A helical minibinder against a YmaF family protein

The starting design is an 80-residue helical minibinder that lays its first two helices across the strands and adjoining loops of a YmaF family protein from a Bacilli bacterium. Every structure and every change in binding described here is a prediction, not a measurement.

Target sequence: MMHNHEWIHFHCMEGLTSVDFGHRHSFRGRTDNAYDDEDHVHYFSIYTSFNEGHSHLVYGYTSKPIYLPDGRHYHLFSGRTSEDGRNCHCHEYRGATSIGYPY

Starting binder: SKKEYRILEYLAAELYIEMANVEDKEVEKILDEFMDLIMNDSPSEEKFYEKLEKIYKKMKKYIKKNPEKFGAEALMLLNQ

Structure prediction before any mutation:
């Protein structure tokens, strides 16, 4: 049965946060796995780079799929990081995932 | 149609990607409006499409007004 690689997949994620409190962070990671259902989403939970003595968690759910003309897809994301540090600050982020990769 | 809907959604998403790193409050507002539309339920497909088209036009207008902030990929997308 030839059904496993298109049914379970993940996406790579990377980006930069907003500049807040005089600094920003980068992040690079992947989403969780999901089945390739019509309206699927992926959960993600990625630590940012360590800057200014701290890091943040980039976490949440992606959009539903955005389909390319060739039928492959990616997802969009945006959000606000976890709070961290004595200032209890967070950063905003947005971007797009890679196309999907088989799990 | 669903195919036309997916094409418009893809074109808007591609502009979202090109605009994502532009540091401008006008851009931030447009991209927030787009993500709110994409992430939330709409009253109907017709209402969703109407909003999407309006947002897509705002994106194109911004890029045309500010071409120096974008590369060739963004400008080529305007010809879609």
């Amino acid at each position: 049965m030839m059904h496993n690689h298109e049914w379970i997949h993940f996406h790579c994620m990377e980006g930069l946060t907003s500049v807040d409190f005089g600094h920003r962070h980068s992040f690079r990671g992947r989403t969780d796995n999901a089945y390739d259902d019509e309206d699927h989403v992926h959960y993600f939970s990625i630590y940012t780079s360590f800057n200014e003595g701290h890091s943040h968690l980039v976490y949440g759910y992606t959009s539903k799929p955005i389909y390319l003309p060739d039928g492959r897809h990616y997802h969009l994301f945006s959000g606000r990081t976890s709070e961290d540090g004595r200032n209890c600050h967070c950063h905003e982020y947005r971007g797009a995932t890679s196309i999907g990769y088989p799990y | 149609s669903k195919k036309e809907y997916r094409i418009l959604e893809y074109l808007a998403a591609e502009l979202y990607i090109e605009m994502a790193n532009v540091e401008d409050k006008e851009v931030e507002k447009i991209l927030d409006e787009f993500m709110d539309l994409i992430m939330n339920d709409s009253p109907s497909e017709e209402k969703f499409y109407e909003k999407l088209e309006k947002i897509y036009k705002k994106m194109k207008k911004y890029i045309k007004k500010n071409p120096e902030k974008f590369g060739a990929e963004a400008l080529m997308l305007l010809n879609q």

Helix 1 sets Y10, A13, Y16 and I17 on a largely hydrophobic target surface that includes I66, L68, Y74 and L76. Helix 2 adds F34 and M35 against target L76. Toward the edges, binder K2 pairs with target E38, and binder D32 with target R94. Each candidate is built on the best design so far, the parent sequence.

The first candidate swaps D to G at position 41, S to K at 44 and L to M at 75, none of which has a steady target contact. Relative to the parent sequence, predicted binding improves, and all three are carried forward. G41 only grazes target K64, while K44 and M75 stay clear. Glycine may ease the loop's approach, but the contacts do not really explain the gain.

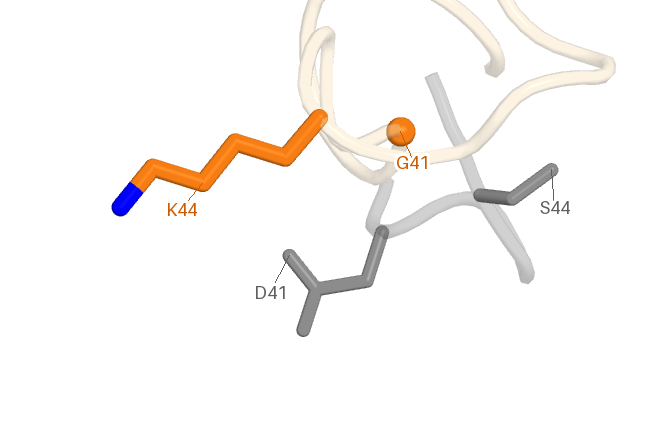
D to G at 41 and S to K at 44, with no target residue near enough to draw; in close-ups, old side chains are gray, new ones orange and target residues blue. Dashes in these pictures mark polar contacts in a single prediction; the discussion ignores those that don't recur across predictions.

Next come Y to H at position 10, Y to W at 16 and E to S at 28. Y10 rests on target I66, L68 and P69. Y16 lies over target L76, R94 and G95 and hydrogen-bonds to the F77 backbone, and E28 sits near the like-charged target E92. With these swaps applied, modelled binding goes down, and the parent stays. H10 takes up a hydrogen bond to target Y74 as binder E14 loses its own, and S28 brushes target R94. W16 reaches target S78 but drops the F77 bond, plausibly because it has no hydroxyl.

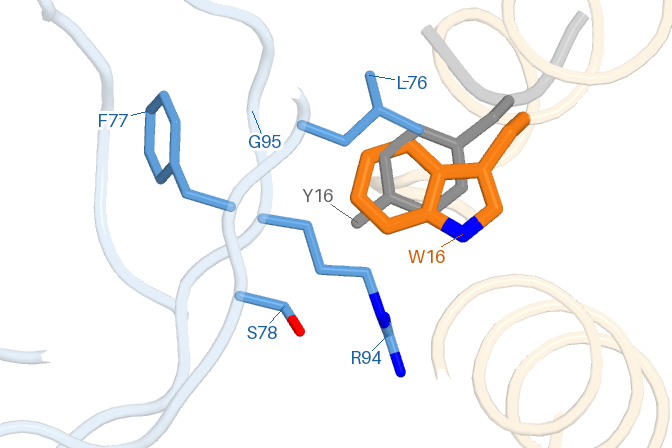
Y to W at 16, with target L76, F77, S78, R94 and G95.

Another candidate swaps E to N at position 9, N to Y at 21 and I to A at 38. E9 grazes target I66, I38 grazes target S63, and N21 has no steady partner. This variant is predicted to be a stronger binder and becomes the parent sequence. Y21 leans on target L16 and hydrogen-bonds to its backbone, while N9 remains marginal. A38 and G41 both make backbone hydrogen bonds with target K64, and binder Y16 gains a bond to target R94. A smaller side chain at 38 probably lets the backbones meet while the tyrosine extends the interface, though the credit cannot be divided.

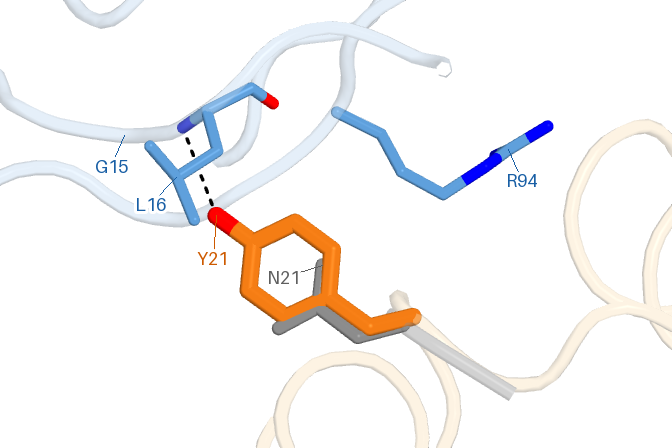
N to Y at 21, with target G15, L16 and R94.

Now Y to H at position 10 and E to S at 28 accompany A to M at 20. Y10 covers target I66, L68, P69 and Y74, E28 is near target E92, and A20 meets target R94. The target is expected to find this an essentially unchanged partner, so the parent stays. H10 again displaces binder E14 as the bonding partner of target Y74, S28 brushes target R94, and M20 extends to target G95. Since H10 and S28 are tolerated here, W16 becomes the likelier cause of the earlier loss.

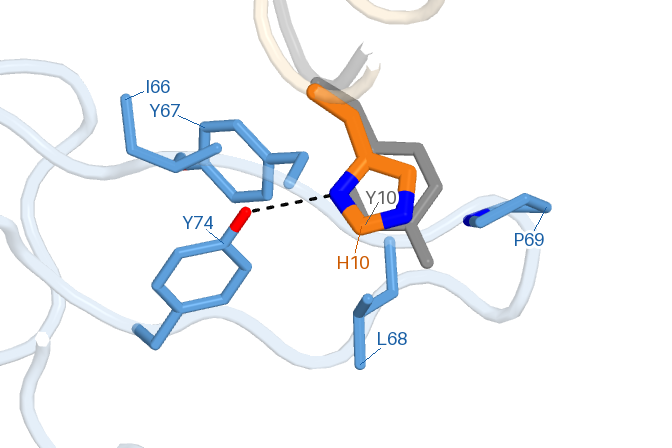
Y to H at 10, with target I66, Y67, L68, P69 and Y74.

The next swaps are R to L at position 6, N to D at 9 and A to F at 20. R6 forms a salt bridge with target E38 and rests on Y67, N9 skims target P65 and I66, and A20 meets target R94. The model gives severely impaired binding, and the parent is kept. No reliable placement emerges, so I can only suggest that leucine forfeits the charge pair and that a rigid ring fits poorly where flexible methionine was accepted.

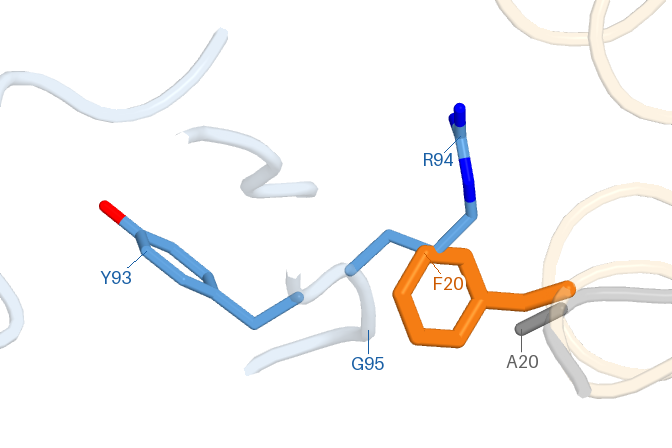
A to F at 20, laid onto the parent's pose, with target Y93, R94 and G95.

Y to H at position 10, on the patch around target L68, is then combined with F to A at 48 and K to R at 57, both in helix 3 and off the interface. The computed result is near parity, and the parent stands. H10 contacts target L68 and hydrogen-bonds to Y74, while A48 and R57 stay clear. The new bond may offset the loss of binder E14's bond and some packing.

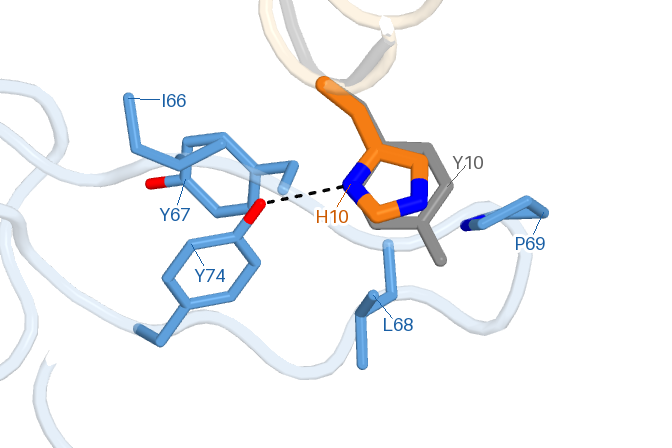
Y to H at 10, beside target I66, Y67, L68, P69 and Y74.

Consider N to F at position 9, E to K at 14 and A to K at 38. N9 skims target P65 and I66, E14 bonds to target Y74, and A38 meets the target K64 backbone. Predicted binding deteriorates sharply, and the swaps are dropped. There is no trustworthy pose to inspect, but lysine cannot accept a hydrogen bond as glutamate does, and larger residues at 9 and 38 could cause crowding.

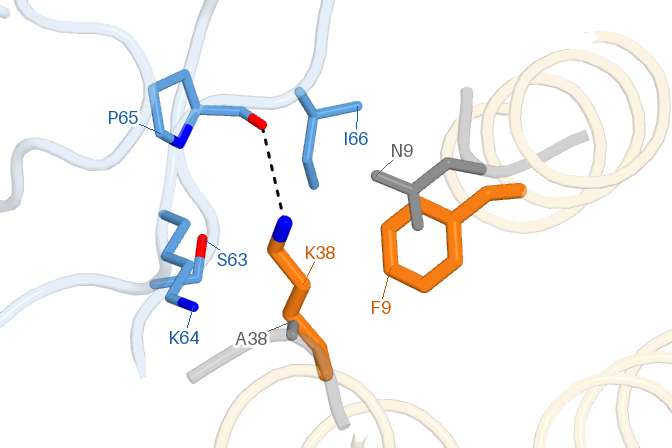
A to K at 38 and N to F at 9, with target S63, K64, P65 and I66.

Then come R to Y at position 6, Y to F at 16 and A back to I at 38. R6 pairs with target E38, Y16 bonds to target F77 and R94, and A38 to target K64. Applied together, they send modelled binding far down, leaving the parent in place. Y6 reduces the salt bridge to a hydrogen bond, and F16 keeps its packing but loses its polar links. I38 meets target S63 and L76, but the K64 backbone bonds vanish. Greasy contact seems a poor substitute for these polar ones.

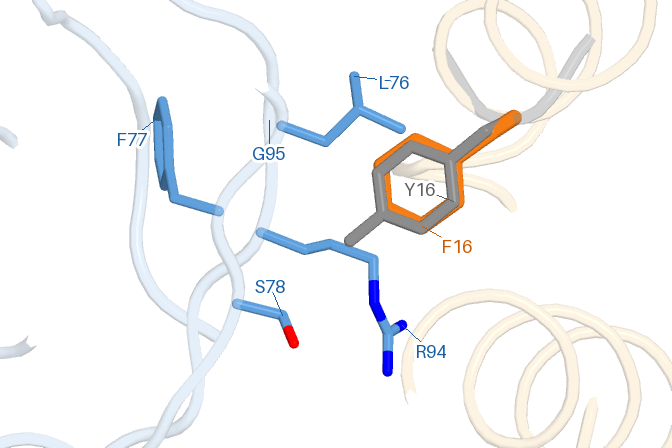
Y to F at 16, with target L76, F77, S78, R94 and G95.

The following candidate swaps I to L at position 17, A to D at 20 and A to D at 38. I17 lies on target Y74 and A96, A20 on target R94, and A38 bonds to target K64. It is predicted to be a much weaker binder and is set aside. D20 gains a salt bridge with target R94, but L17 shifts from target Y74 to L76, D38 lacks the backbone bond, and binder Y16 loses target F77. The charge pair apparently cannot pay for the disturbed seating.

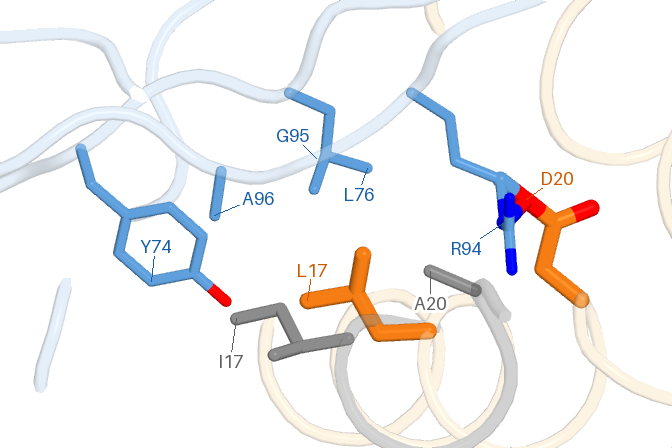
I to L at 17 and A to D at 20, with target Y74, L76, R94, G95 and A96.

Next are K to E at position 2, A to P at 20 and E to D at 28, where the old residues face target E38, R94 and E92 respectively. The target is expected to find this a far looser partner, so the parent remains. E2 puts like charge beside target E38, binder R6 loses its bridge too, and D28 has no steady contact. P20 makes a backbone bond with target R94, but proline may distort the helix end, which would fit binder Y16 losing its hydrogen bonds.

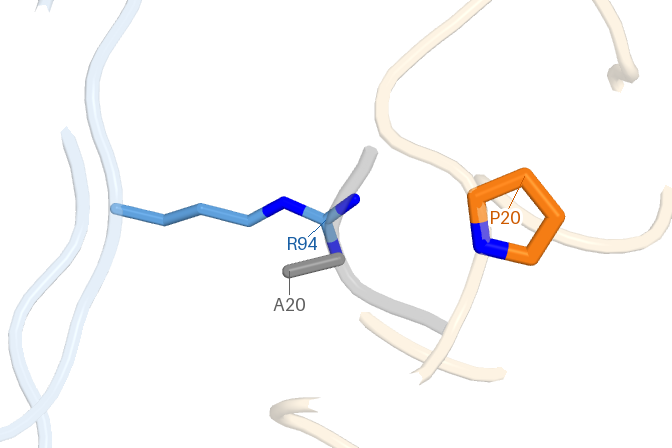
A to P at 20, with target R94 and the old binder laid onto the new pose.

Another set is K to N at position 2, E to I at 14 and L to E at 31. K2 pairs with target E38, E14 bonds to target Y74, and L31 lies against target R94. The model returns heavily impaired binding, and nothing is kept. E31 forms a salt bridge with target R94, but N2 and I14 lose touch, and binder R6 and Y10 shed contacts. The loosening of helix 1 probably outweighs the new pair.

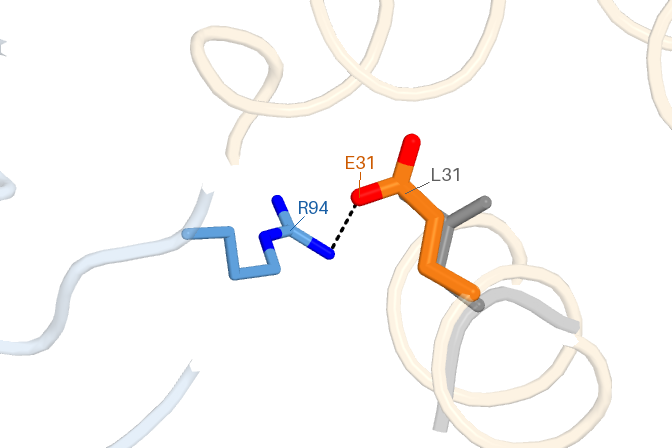
L to E at 31, with target R94.

Now take R to N at position 6, Y to F at 10 and Y to E at 16. R6 pairs with target E38, and the tyrosines cover the patches around target L68 and L76. The computed result is a large loss against the parent sequence, which stays. The pose is too uncertain to read, though I suspect the missing charge at 6 and a carboxylate over target L76 more than the conservative F10.

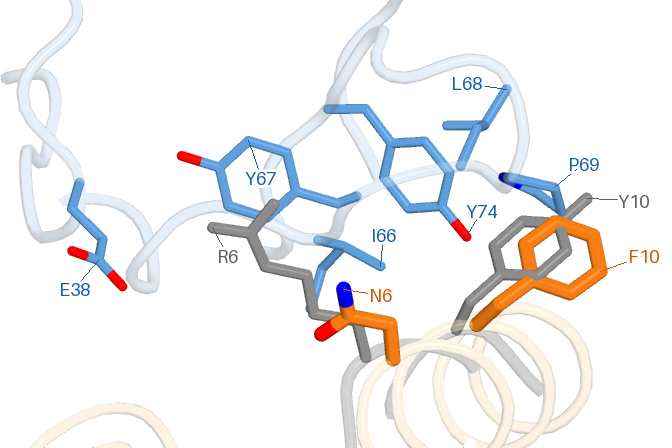
Y to F at 10 and R to N at 6, laid onto the parent's pose, with target E38, I66, Y67, L68, P69 and Y74.

The next candidate has Y to K at position 10, E to L at 28 and F to M at 34. Y10 spans target I66, L68, P69 and Y74, E28 neighbors target E92, and F34 sits on target L76. Predicted binding deteriorates greatly, and the parent holds. M34 keeps its contact and L28 grazes target R94, but K10 retains only target L68 and P69, and the salt bridges to target E38 disappear. A ring at 10 may help hold helix 1 in register.

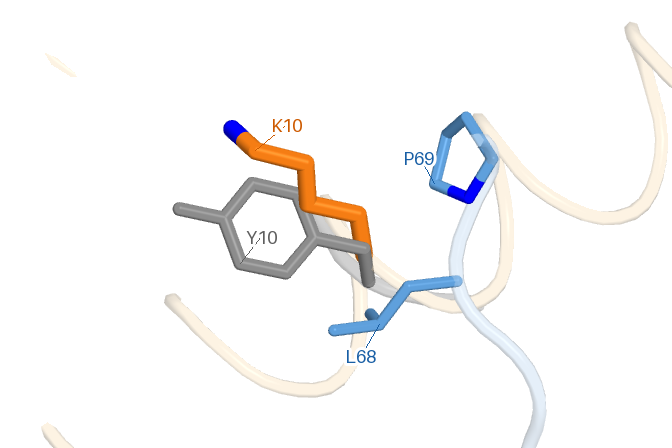
Y to K at 10, with target L68 and P69 and the old binder laid onto the new pose.

Y to H at position 10 and Y to W at 16, on the target L68 and L76 patches, are then joined by D to K at 36, which has no steady contact. Modelled binding falls steeply, and the swaps are discarded. H10 bonds to target Y74 as before and K36 stays clear. W16 lacks the bonds to target F77 and R94, and binder Y21 loses its packing against target L16. Tryptophan is again the likely liability, although K36 is not excluded.

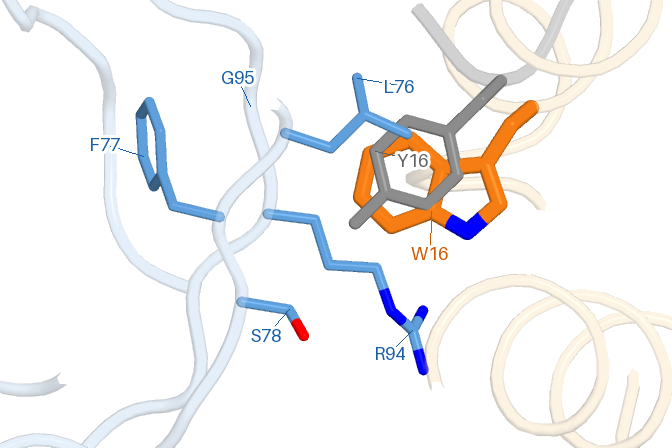
Y to W at 16, among target L76, F77, S78, R94 and G95.

Then come K to R at position 2, R to K at 6 and E to F at 14. K2 and R6 pair with target E38, and E14 bonds to target Y74. This variant is predicted to bind much more weakly and is not kept. R2 and F14 make no steady contact, and K6 moves to target L68 and P69, although binder K44 picks up target E38. Preserving charge may not be enough, but the lost Y74 bond could equally be responsible.

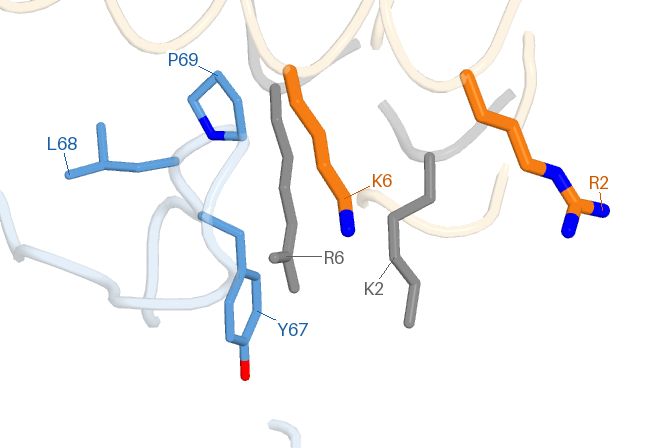
R to K at 6 and K to R at 2, with target Y67, L68 and P69 and the old binder laid onto the new pose.

Consider E to D at position 14, Y to R at 16 and A to N at 38, where the old residues hydrogen-bond to target Y74, to F77 and R94, and to K64 respectively. The target is expected to find this a much looser partner, and the parent stays. No dependable pose results. Aspartate may fall short of target Y74, and arginine would bring like charge toward target R94.

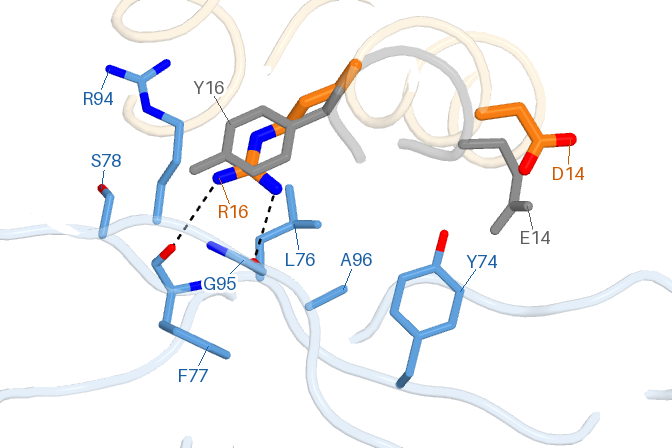
Y to R at 16 and E to D at 14, with target Y74, L76, F77, S78, R94, G95 and A96.

Another candidate swaps K to H at position 2, R to I at 6 and Y to S at 21. K2 and R6 bridge to target E38, and Y21 holds target L16. The model gives impaired binding, so the parent is retained. H2 and S21 have no steady partner, and I6 only brushes target Y67. The likely cost is a weaker hold at both ends of helix 1.

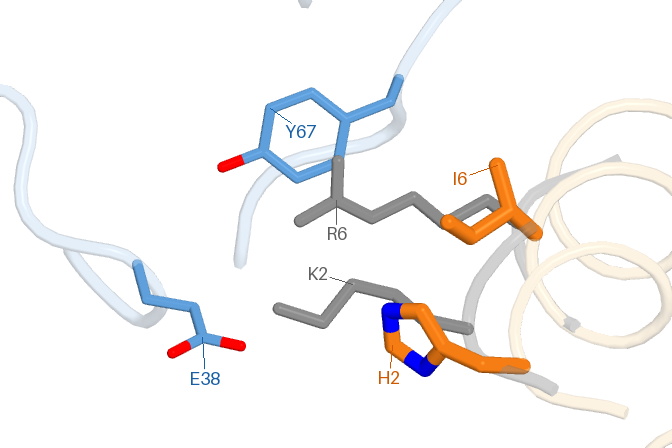
R to I at 6 and K to H at 2, with target E38 and Y67.

The best design overall is the third candidate, which carries N9, Y21, A38, G41, K44 and M75. It is predicted to bind better than the start, with a confidently modelled interface.

Final binder: SKKEYRILNYLAAELYIEMAYVEDKEVEKILDEFMDLAMNGSPKEEKFYEKLEKIYKKMKKYIKKNPEKFGAEAMMLLNQ

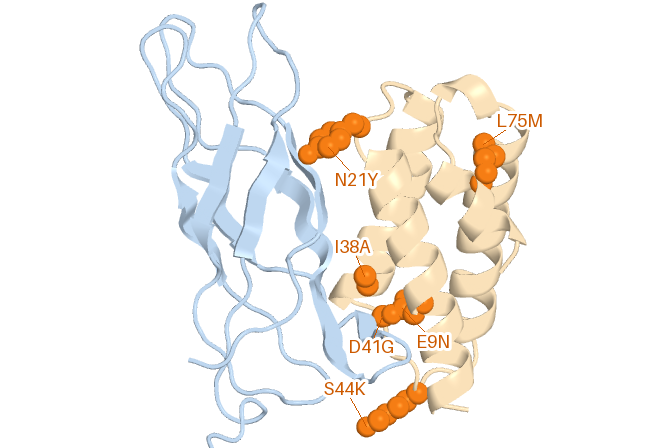
The whole final complex, with the target pale blue, the binder pale orange and side chains that differ from the start as orange spheres.

Because the swaps came in groups, the lessons for single positions are inferences. The predictions favor K2 and R6 facing target E38, and a ring at binder position 10, tyrosine or histidine, with it or E14 hydrogen-bonding to target Y74. They favor tyrosine at 16, where the ring covers target L76 and the hydroxyl can reach the F77 backbone and R94. Around it, binder A13, I17, L31, F34 and M35 supply nonpolar packing, and D32 pairs with target R94. Alanine or methionine suits position 20, tyrosine at 21 reaches target L16, and small residues at 38 and 41 appear to let the backbone meet target K64. The predictions disfavor replacing Y16, enlarging A38, disturbing the pairs with target E38, or adding salt bridges to target R94 at the expense of how helix 1 sits.